Mutating a minibinder against a Halodesulfurarchaeum acetyltransferase

The target is an acetyltransferase from Halodesulfurarchaeum, possibly a single domain of it: MIVEPAQAGELAAVMNVLDGADLAIEVGHVEQAIGAEQVLLARSRAGTVLAALVGCAREDSTRIEAIAVRPGRRGQGIGTALIRAAGQRWGTLTAEFDPPLAPFYRQAGFEIEGTDRCHGRRWP

The starting minibinder: RDYSYVIKYRRGNWYLFLFKDKNGRFVRAILAEVDGRDEEFESVDDLIEELRRKFGNFSDILRLIR

Here is the predicted structure of the unmutated complex.
């Protein structure tokens, strides 16, 4: 499995993964993020896109705007691998999510606060 | 770069992304198969020609383009 920035010409591949996870994210934002090298893809050795992570740079951190793994490929550490690669490239990560996702973010190394809406921060 | 919004349209394995200015006029489009390469169009005529090659009936897509 290889994690690398999405390239120009991969907008449909990224949107297909995000749509498969029912994530409503603005297409123009995703396109701009690809151009800024702020979209990471996880690929199989055969080149199949397995997962995508969309980041948004902030002053001292990068917020995870979206992360999705293809159905049937979840629970295999692919999402954690994307987060680790994002941390290596961009440093401190932040995220907002609902409580059922807290175990995933905790396992990926986030320190989590909040009760109804969780806020996570992950240091490199 | 001069667009204000994007219409996302999916038909089977194809996406059409229509970039429009604030007046709803065509700026550019991306037509792509999910497992293929994206094709970008800056001309409505070129887009329509490619749609004719790929789809038998595309009247719904014509309404989006105007």
């Amino acid at each position: 499995m290889i994690v690398e920035p999405a390239q120009a010409g991969e907008l449909a591949a990224v949107m297909n993964v995000l749509d498969g996870a029912d994530l409503a994210i603005e297409v123009g934002h995703v396109e701009q993020a690809i151009g800024a090298e702020q979209v990471l893809l996880a690929r199989s050795r055969a080149g199949t896109v397995l997962a995508a992570l969309v980041g948004c740079a902030r002053e001292d951190s990068t917020r995870i705007e979206a992360i999705a793994v293809r159905p049937g490929r979840r629970g295999q550490g692919i999402g954690t691998a994307l987060i680790r690669a994002a941390g290596q490239r961009w440093g401190t990560l932040t995220a907002e999510f609902d409580p059922p996702l807290a175990p995933f973010y905790r396992q990926a190394g986030f320190e989590i606060e909040g009760t109804d809406r969780c806020h996570g921060r992950r240091w490199p | 770069r001069d667009y204000s919004y994007v219409i996302k349209y999916r038909r089977g394995n194809w996406y059409l992304f229509l970039f429009k200015d604030k007046n709803g006029r065509f700026v550019r489009a991306i037509l792509a198969e999910v497992d293929g390469r994206d094709e970008e169009f800056e001309s409505v005529d070129d887009l329509i020609e490619e749609l004719r090659r790929k789809f038998g009936n595309f009247s719904d897509i014509l309404r989006l383009i105007r």

All structures and binding effects described here were predicted by computer, not measured.

Variant 1. The mutation E33D greatly improved the modelled interface. Binder Glu33, on the third strand, had only grazed target Ala12, and the shorter aspartate made no lasting contact. Elsewhere, binder Asp38 gained a hydrogen bond to the backbone of target Ala12, while binder Glu40 came near the like charge of target Glu31. The benefit may have been indirect, through better seating of Asp38. This variant became the incumbent, the design to beat.

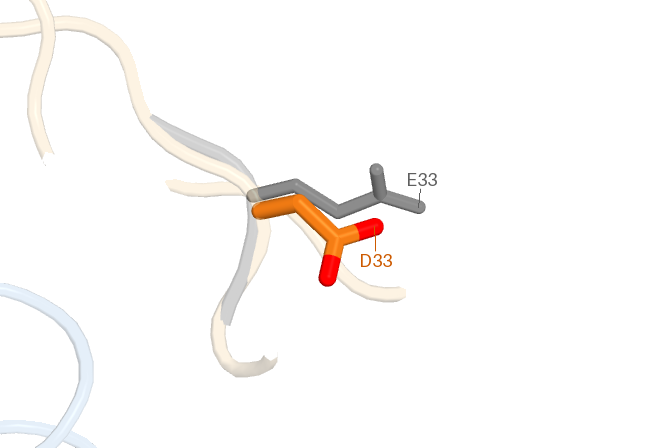
The E33D site, with the old side chain in gray and the new in orange; target residues, blue in these close-ups, are too distant to appear. The close-ups each come from a single predicted structure, whose polar contacts are dashed; the description keeps to bonds found in a majority of the models.

Variant 2. R28K with I30V, both on the third strand, gave a far poorer predicted binder. Lysine kept the salt bridge from Arg28 to target Glu31, but valine lost the light touch of Ile30 on target Leu11 and Glu31. Binder Tyr3 gained hydrogen bonds to target Glu31 and the Gly28 backbone. These changes hardly explained so large a drop, and the incumbent stayed.

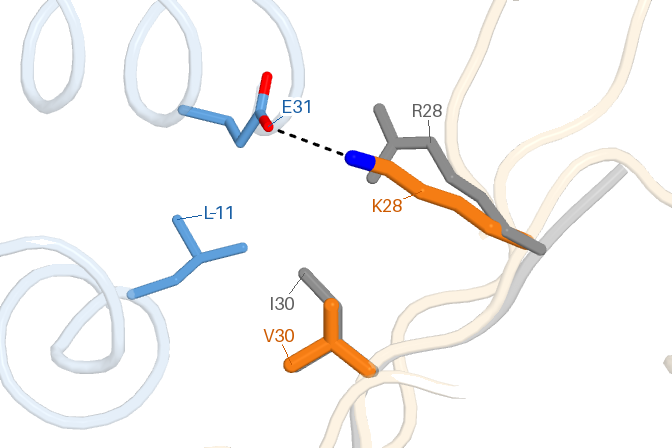
R28K and I30V beside target Leu11 and Glu31.

Variant 3. R37L, on the fourth strand, was disfavored by the calculation. Arginine had brushed target Ala8 and Gly9, whereas leucine reached only Gly9. So marginal a contact offered little explanation, and the incumbent was retained.

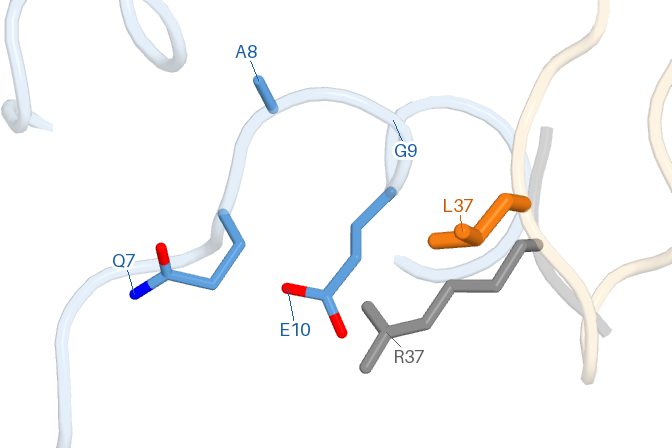
R37L with the target stretch from Gln7 to Glu10.

Variant 4. When A32G accompanied R37L, the modelled interface improved. Gly32, on the third strand, skimmed target Ala12 as alanine had, and Leu37 lay lightly against target Gly9 and Glu10. Since R37L alone had been unfavorable, the glycine evidently made the difference. Removing a methyl group may have let the sheet settle against the target helix, although the contacts scarcely showed it. Both mutations passed into the new incumbent.

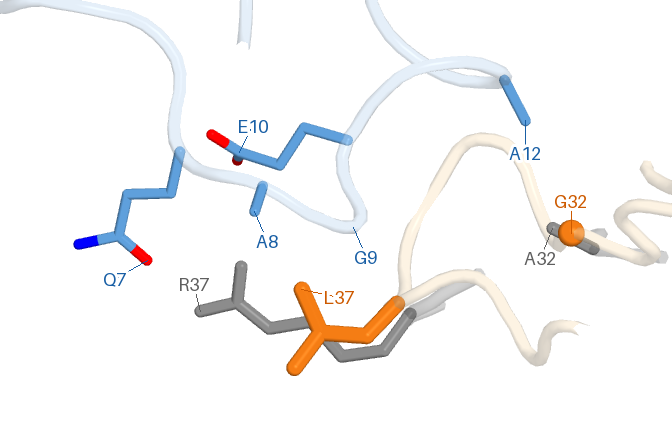
A32G and R37L near target Gln7 to Glu10 and Ala12.

Variant 5. Pairing F17L with R28K made the modelled interface deteriorate sharply. Phe17, on the second strand, had rested against target Leu11, Ala12, Met15 and Val27, a nonpolar patch well suited to a broad ring. Leucine no longer reached Ala12, and Lys28 made only glancing contact with target Glu31 in place of a salt bridge. The binder shifted, forming some new contacts, but its Phe19, Val34 and Asp38 lost their packing against target Glu31, Asn16 and Leu11, respectively. Either mutation could have been responsible, and neither was kept.

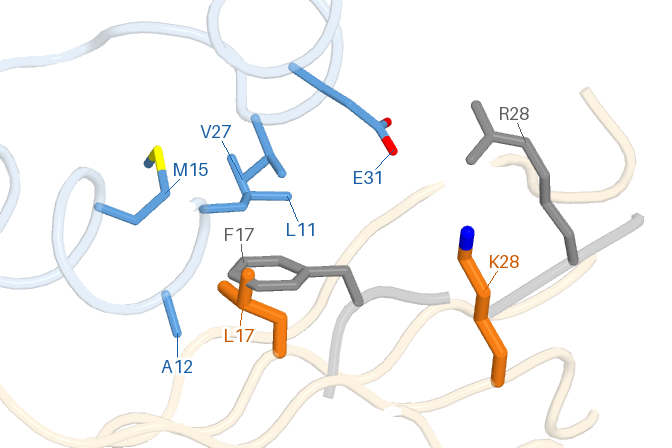
F17L and R28K with target Leu11, Ala12, Met15, Val27 and Glu31.

Variant 6. D38E yielded a poorer predicted binder. Asp38, on the fourth strand, had nestled against target Gly9, Glu10 and Leu11, hydrogen bonding to the backbone of Glu10, Leu11 and Ala12 and, through its own backbone, to that of Gly9. Glutamate preserved the packing but lost the bonds to Gly9 and Glu10. The first turn of a helix exposes backbone NH groups that a short carboxylate can cap, and the extra methylene probably spoiled that fit. The incumbent kept its aspartate.

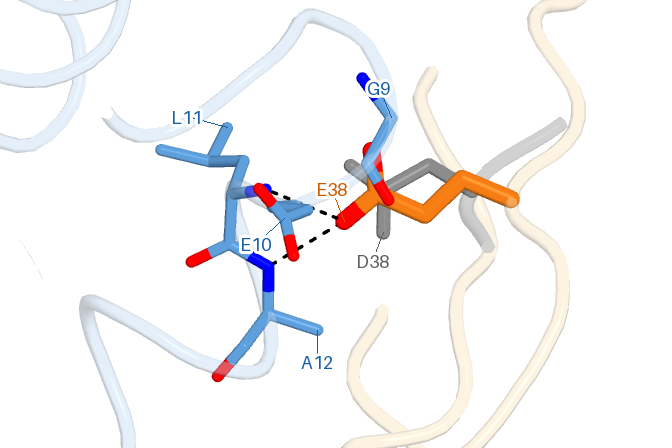
D38E against target Gly9, Glu10, Leu11 and Ala12.

Variant 7. The calculation strongly disfavored K8Y with D38Y. Lys8, on the first strand, had formed a salt bridge with target Asp19 and leaned against Val27, while Asp38 had capped the helix. The variant could not be placed reliably on the target, so its contacts were unknown. Tyrosines would supply neither charge, a plausible cost at both sites. The incumbent stood.

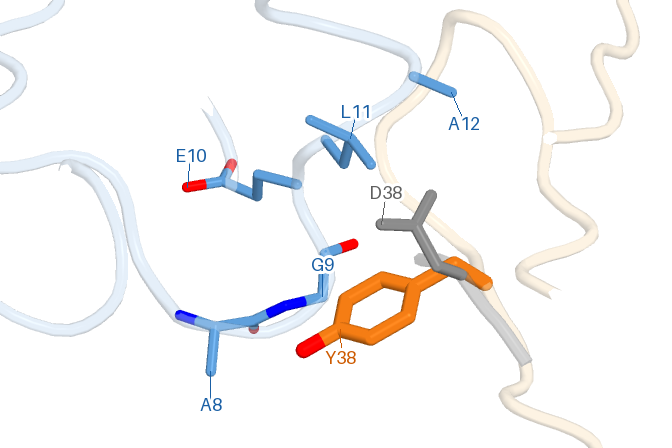
D38Y, overlaid on the incumbent's pose, with target Ala8 to Ala12.

Variant 8. Combining F17L and G32S produced a much poorer predicted binder. This time Leu17 lost target Val27, while Ser32 pressed against target Ala12 more firmly than glycine had. Binder Arg10, Tyr15 and Phe19 found new contacts, but Lys8 left target Val27, and both Phe19 and Arg28 let go of target Glu31. A smaller side chain at 17 and a larger one at 32 may have tilted the sheet, though their effects could not be separated. Both were discarded.

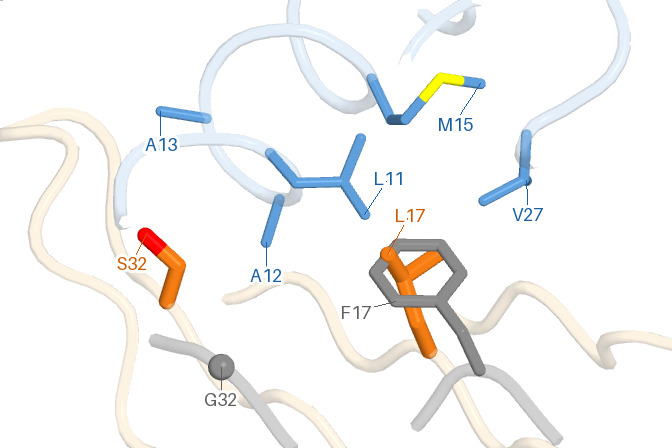
F17L and G32S with target Leu11, Ala12, Ala13, Met15 and Val27.

Variant 9. With Y15R and V34I, the modelled interface deteriorated badly. Tyr15, on the second strand, had covered target Ala12, Met15 and Asn16 and hydrogen bonded to Asp19; Val34, in a loop, had sat against Asn16. No dependable binding arrangement emerged. Arginine might pair with Asp19 in principle, but its charged tip could be a poor cover for the helix surface, or isoleucine might have crowded the loop. The incumbent was unchanged.

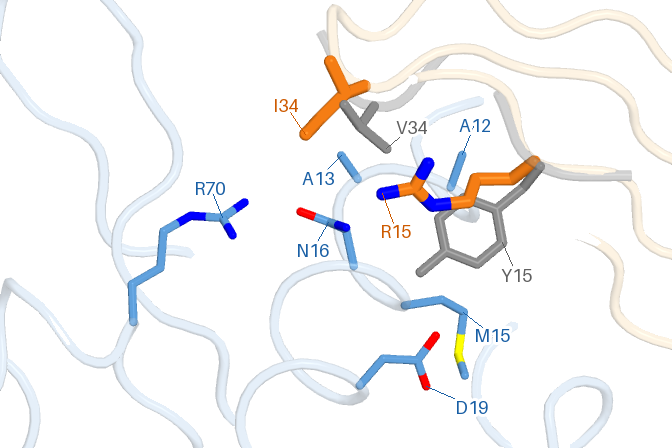
Y15R and V34I, overlaid on the incumbent's pose, near target Ala12, Met15, Asn16 and Asp19.

Variant 10. Y3F together with F17Y was heavily disfavored by the calculation. Tyr3, in a loop, had only brushed target Gly28 and Gln32, whereas Phe17 had occupied the nonpolar patch. The variant's position on the target was uncertain. Burying a hydroxyl among Leu11, Met15 and Val27 seemed the likelier problem, but this was not tested alone. The incumbent remained.

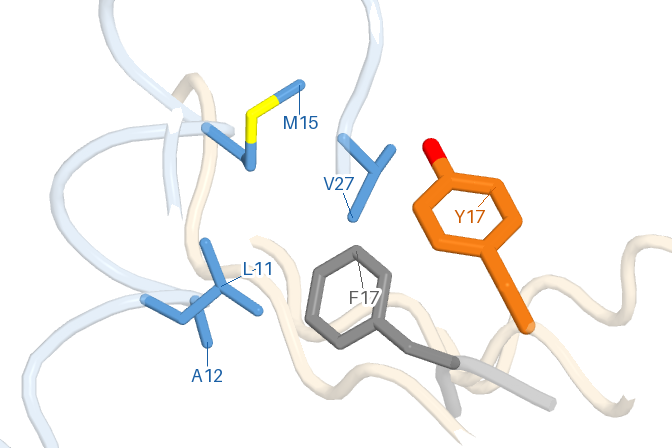
F17Y, overlaid on the incumbent's pose, with target Leu11, Ala12, Met15 and Val27.

Variant 11. A far poorer predicted binder resulted from R10Q with Y15H. Arg10, on the first strand, had just reached target Asn16, which Tyr15 also contacted. The model found no convincing placement for the variant. Histidine, smaller and more polar than tyrosine, may have covered Ala12 and Met15 less well, though the lost arginine could also have mattered. Neither mutation was adopted.

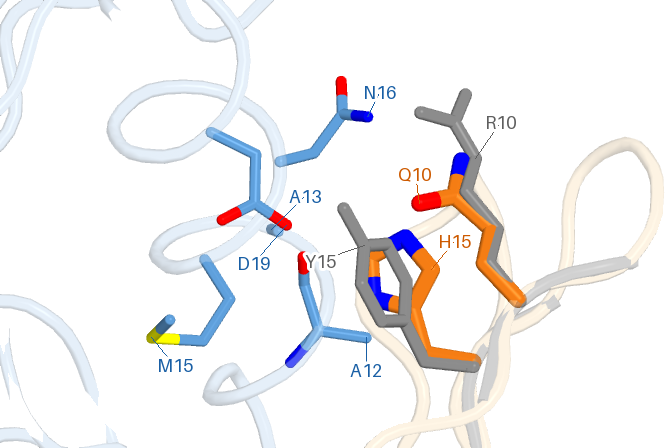
R10Q and Y15H, overlaid on the incumbent's pose, near target Ala12, Met15, Asn16 and Asp19.

Variant 12. F17E plus D38G caused a steep deterioration in the modelled interface. The pair put a charge where Phe17 had met nonpolar target side chains and removed the capping carboxylate of Asp38. Either change might account for the lack of a trustworthy modelled complex. The incumbent held.

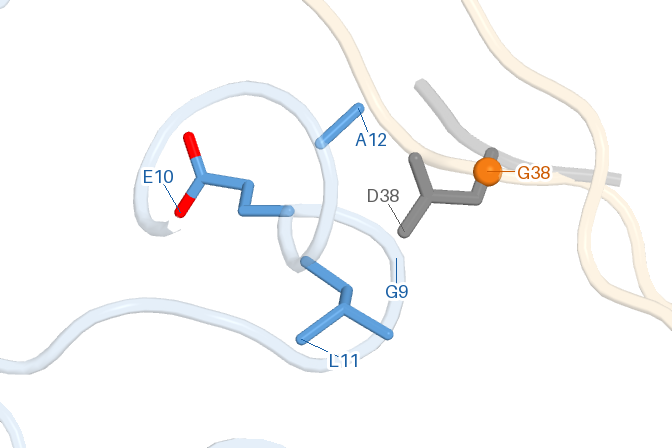
D38G, overlaid on the incumbent's pose, with target Gly9 to Ala12.

Variant 13. W14Y with G56K gave a better predicted binder. Neither position 14, on the second strand, nor position 56, in a loop, had persistent contact with the target before or after. The only contact gained was between binder Val34 and target Ala12. A subtle adjustment of the binder's own fold was possible, but the credit could not be divided. Both mutations were carried forward in the new incumbent.

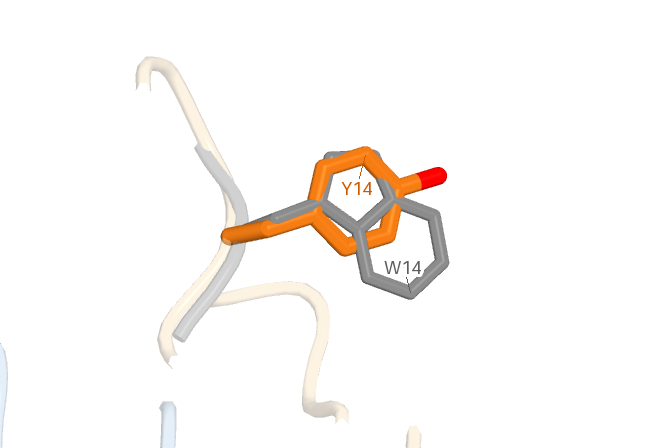
The W14Y site, with no target residue near enough to be drawn.

Variant 14. Y15L left the modelled interface essentially unchanged. Leucine still covered target Ala12, Met15 and Asn16 but could not hydrogen bond to Asp19, and binder Asp35 gained a salt bridge with target Arg70. This suggested that nonpolar coverage mattered more than the tyrosine hydroxyl, although the new bridge may have offset a loss. Without a clear gain, the incumbent kept Tyr15.

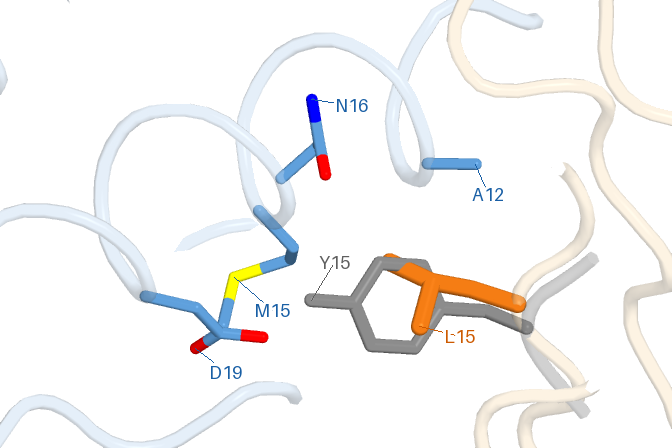
Y15L with target Ala12, Met15, Asn16 and Asp19.

Variant 15. The calculation disfavored R10S with G36H. In the incumbent, Arg10 had hydrogen bonded to target Asn16, and the short serine lost that contact. His36, on the fourth strand, grazed target Gly9 just as glycine had. Binder Tyr15 and Leu37 added contacts, but Val34 slipped off target Ala12. The losses around the helix may have outweighed the gains, with neither mutation singled out, and the incumbent stayed.

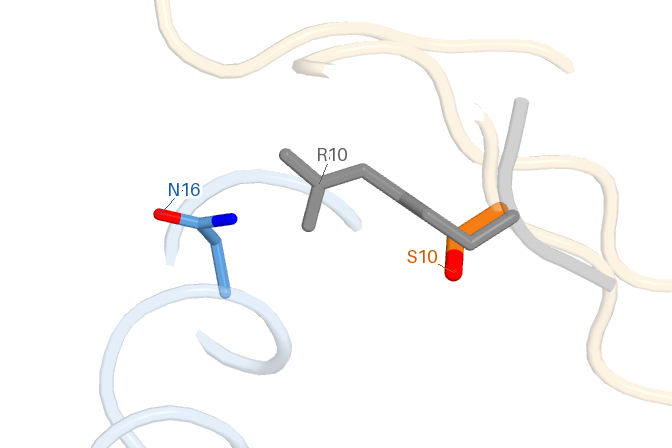
R10S beside target Asn16.

Variant 16. K8R with D38F made a much poorer predicted binder. Arginine retained the positive charge with which Lys8 had paired with target Asp19, but phenylalanine had no side-chain group to accept the helix-capping hydrogen bonds of Asp38. That made D38F the likelier cause, although the variant's docking was too uncertain to tell. It was not adopted.

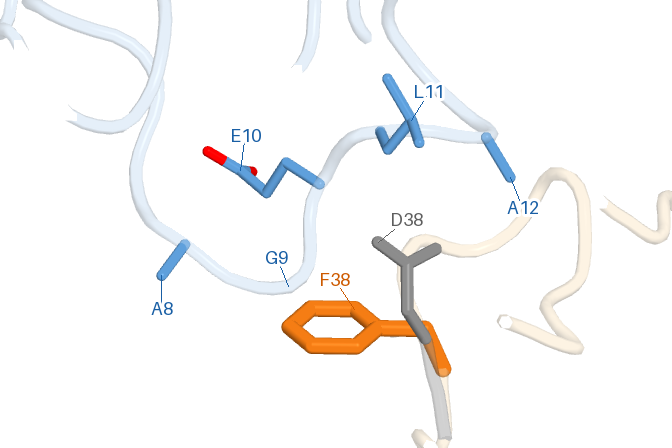
D38F, overlaid on the incumbent's pose, with target Ala8 to Ala12.

The best design overall was variant 13, carrying W14Y, A32G, E33D, R37L and G56K. It was a far better predicted binder than the start, with a confidently modelled interface: RDYSYVIKYRRGNYYLFLFKDKNGRFVRAILGDVDGLDEEFESVDDLIEELRRKFKNFSDILRLIR

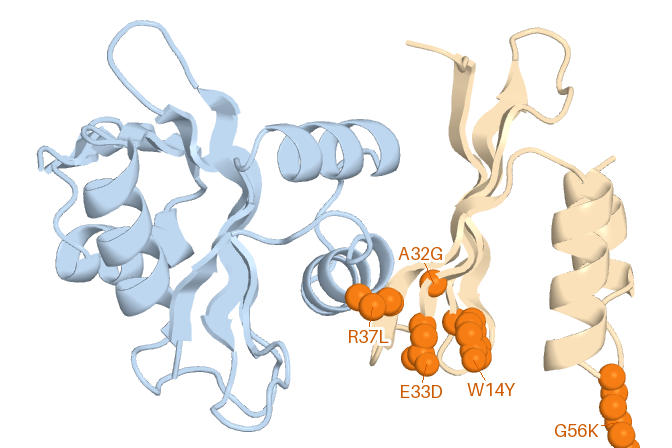
The final complex, with the target in pale blue, the binder in pale orange and the side chains that differ from the start as orange spheres.

Against this target, the predictions favored a sheet presenting nonpolar side chains at its center: binder Phe17 against target Leu11, Ala12, Met15 and Val27, with tyrosine or leucine at 15 covering Ala12, Met15 and Asn16. Binder Val6, Phe19 and Val34 extended the packing. Around this center, the best design used Asp38 to cap the target helix, Lys8 and Arg28 to pair with target Asp19 and Glu31, and Arg10 to hydrogen bond to target Asn16. Of these polar residues, only Asp38 was changed alone, and even glutamate fell short of it.

The calculations argued against replacing Asp38 and, less directly because the mutations came in pairs, against a smaller or more polar side chain at 17, arginine or histidine at 15, and lysine at 28. The predicted gains came from positions with little or no target contact, including glycine at 32 and the shorter acid at 33, with the central contacts left intact.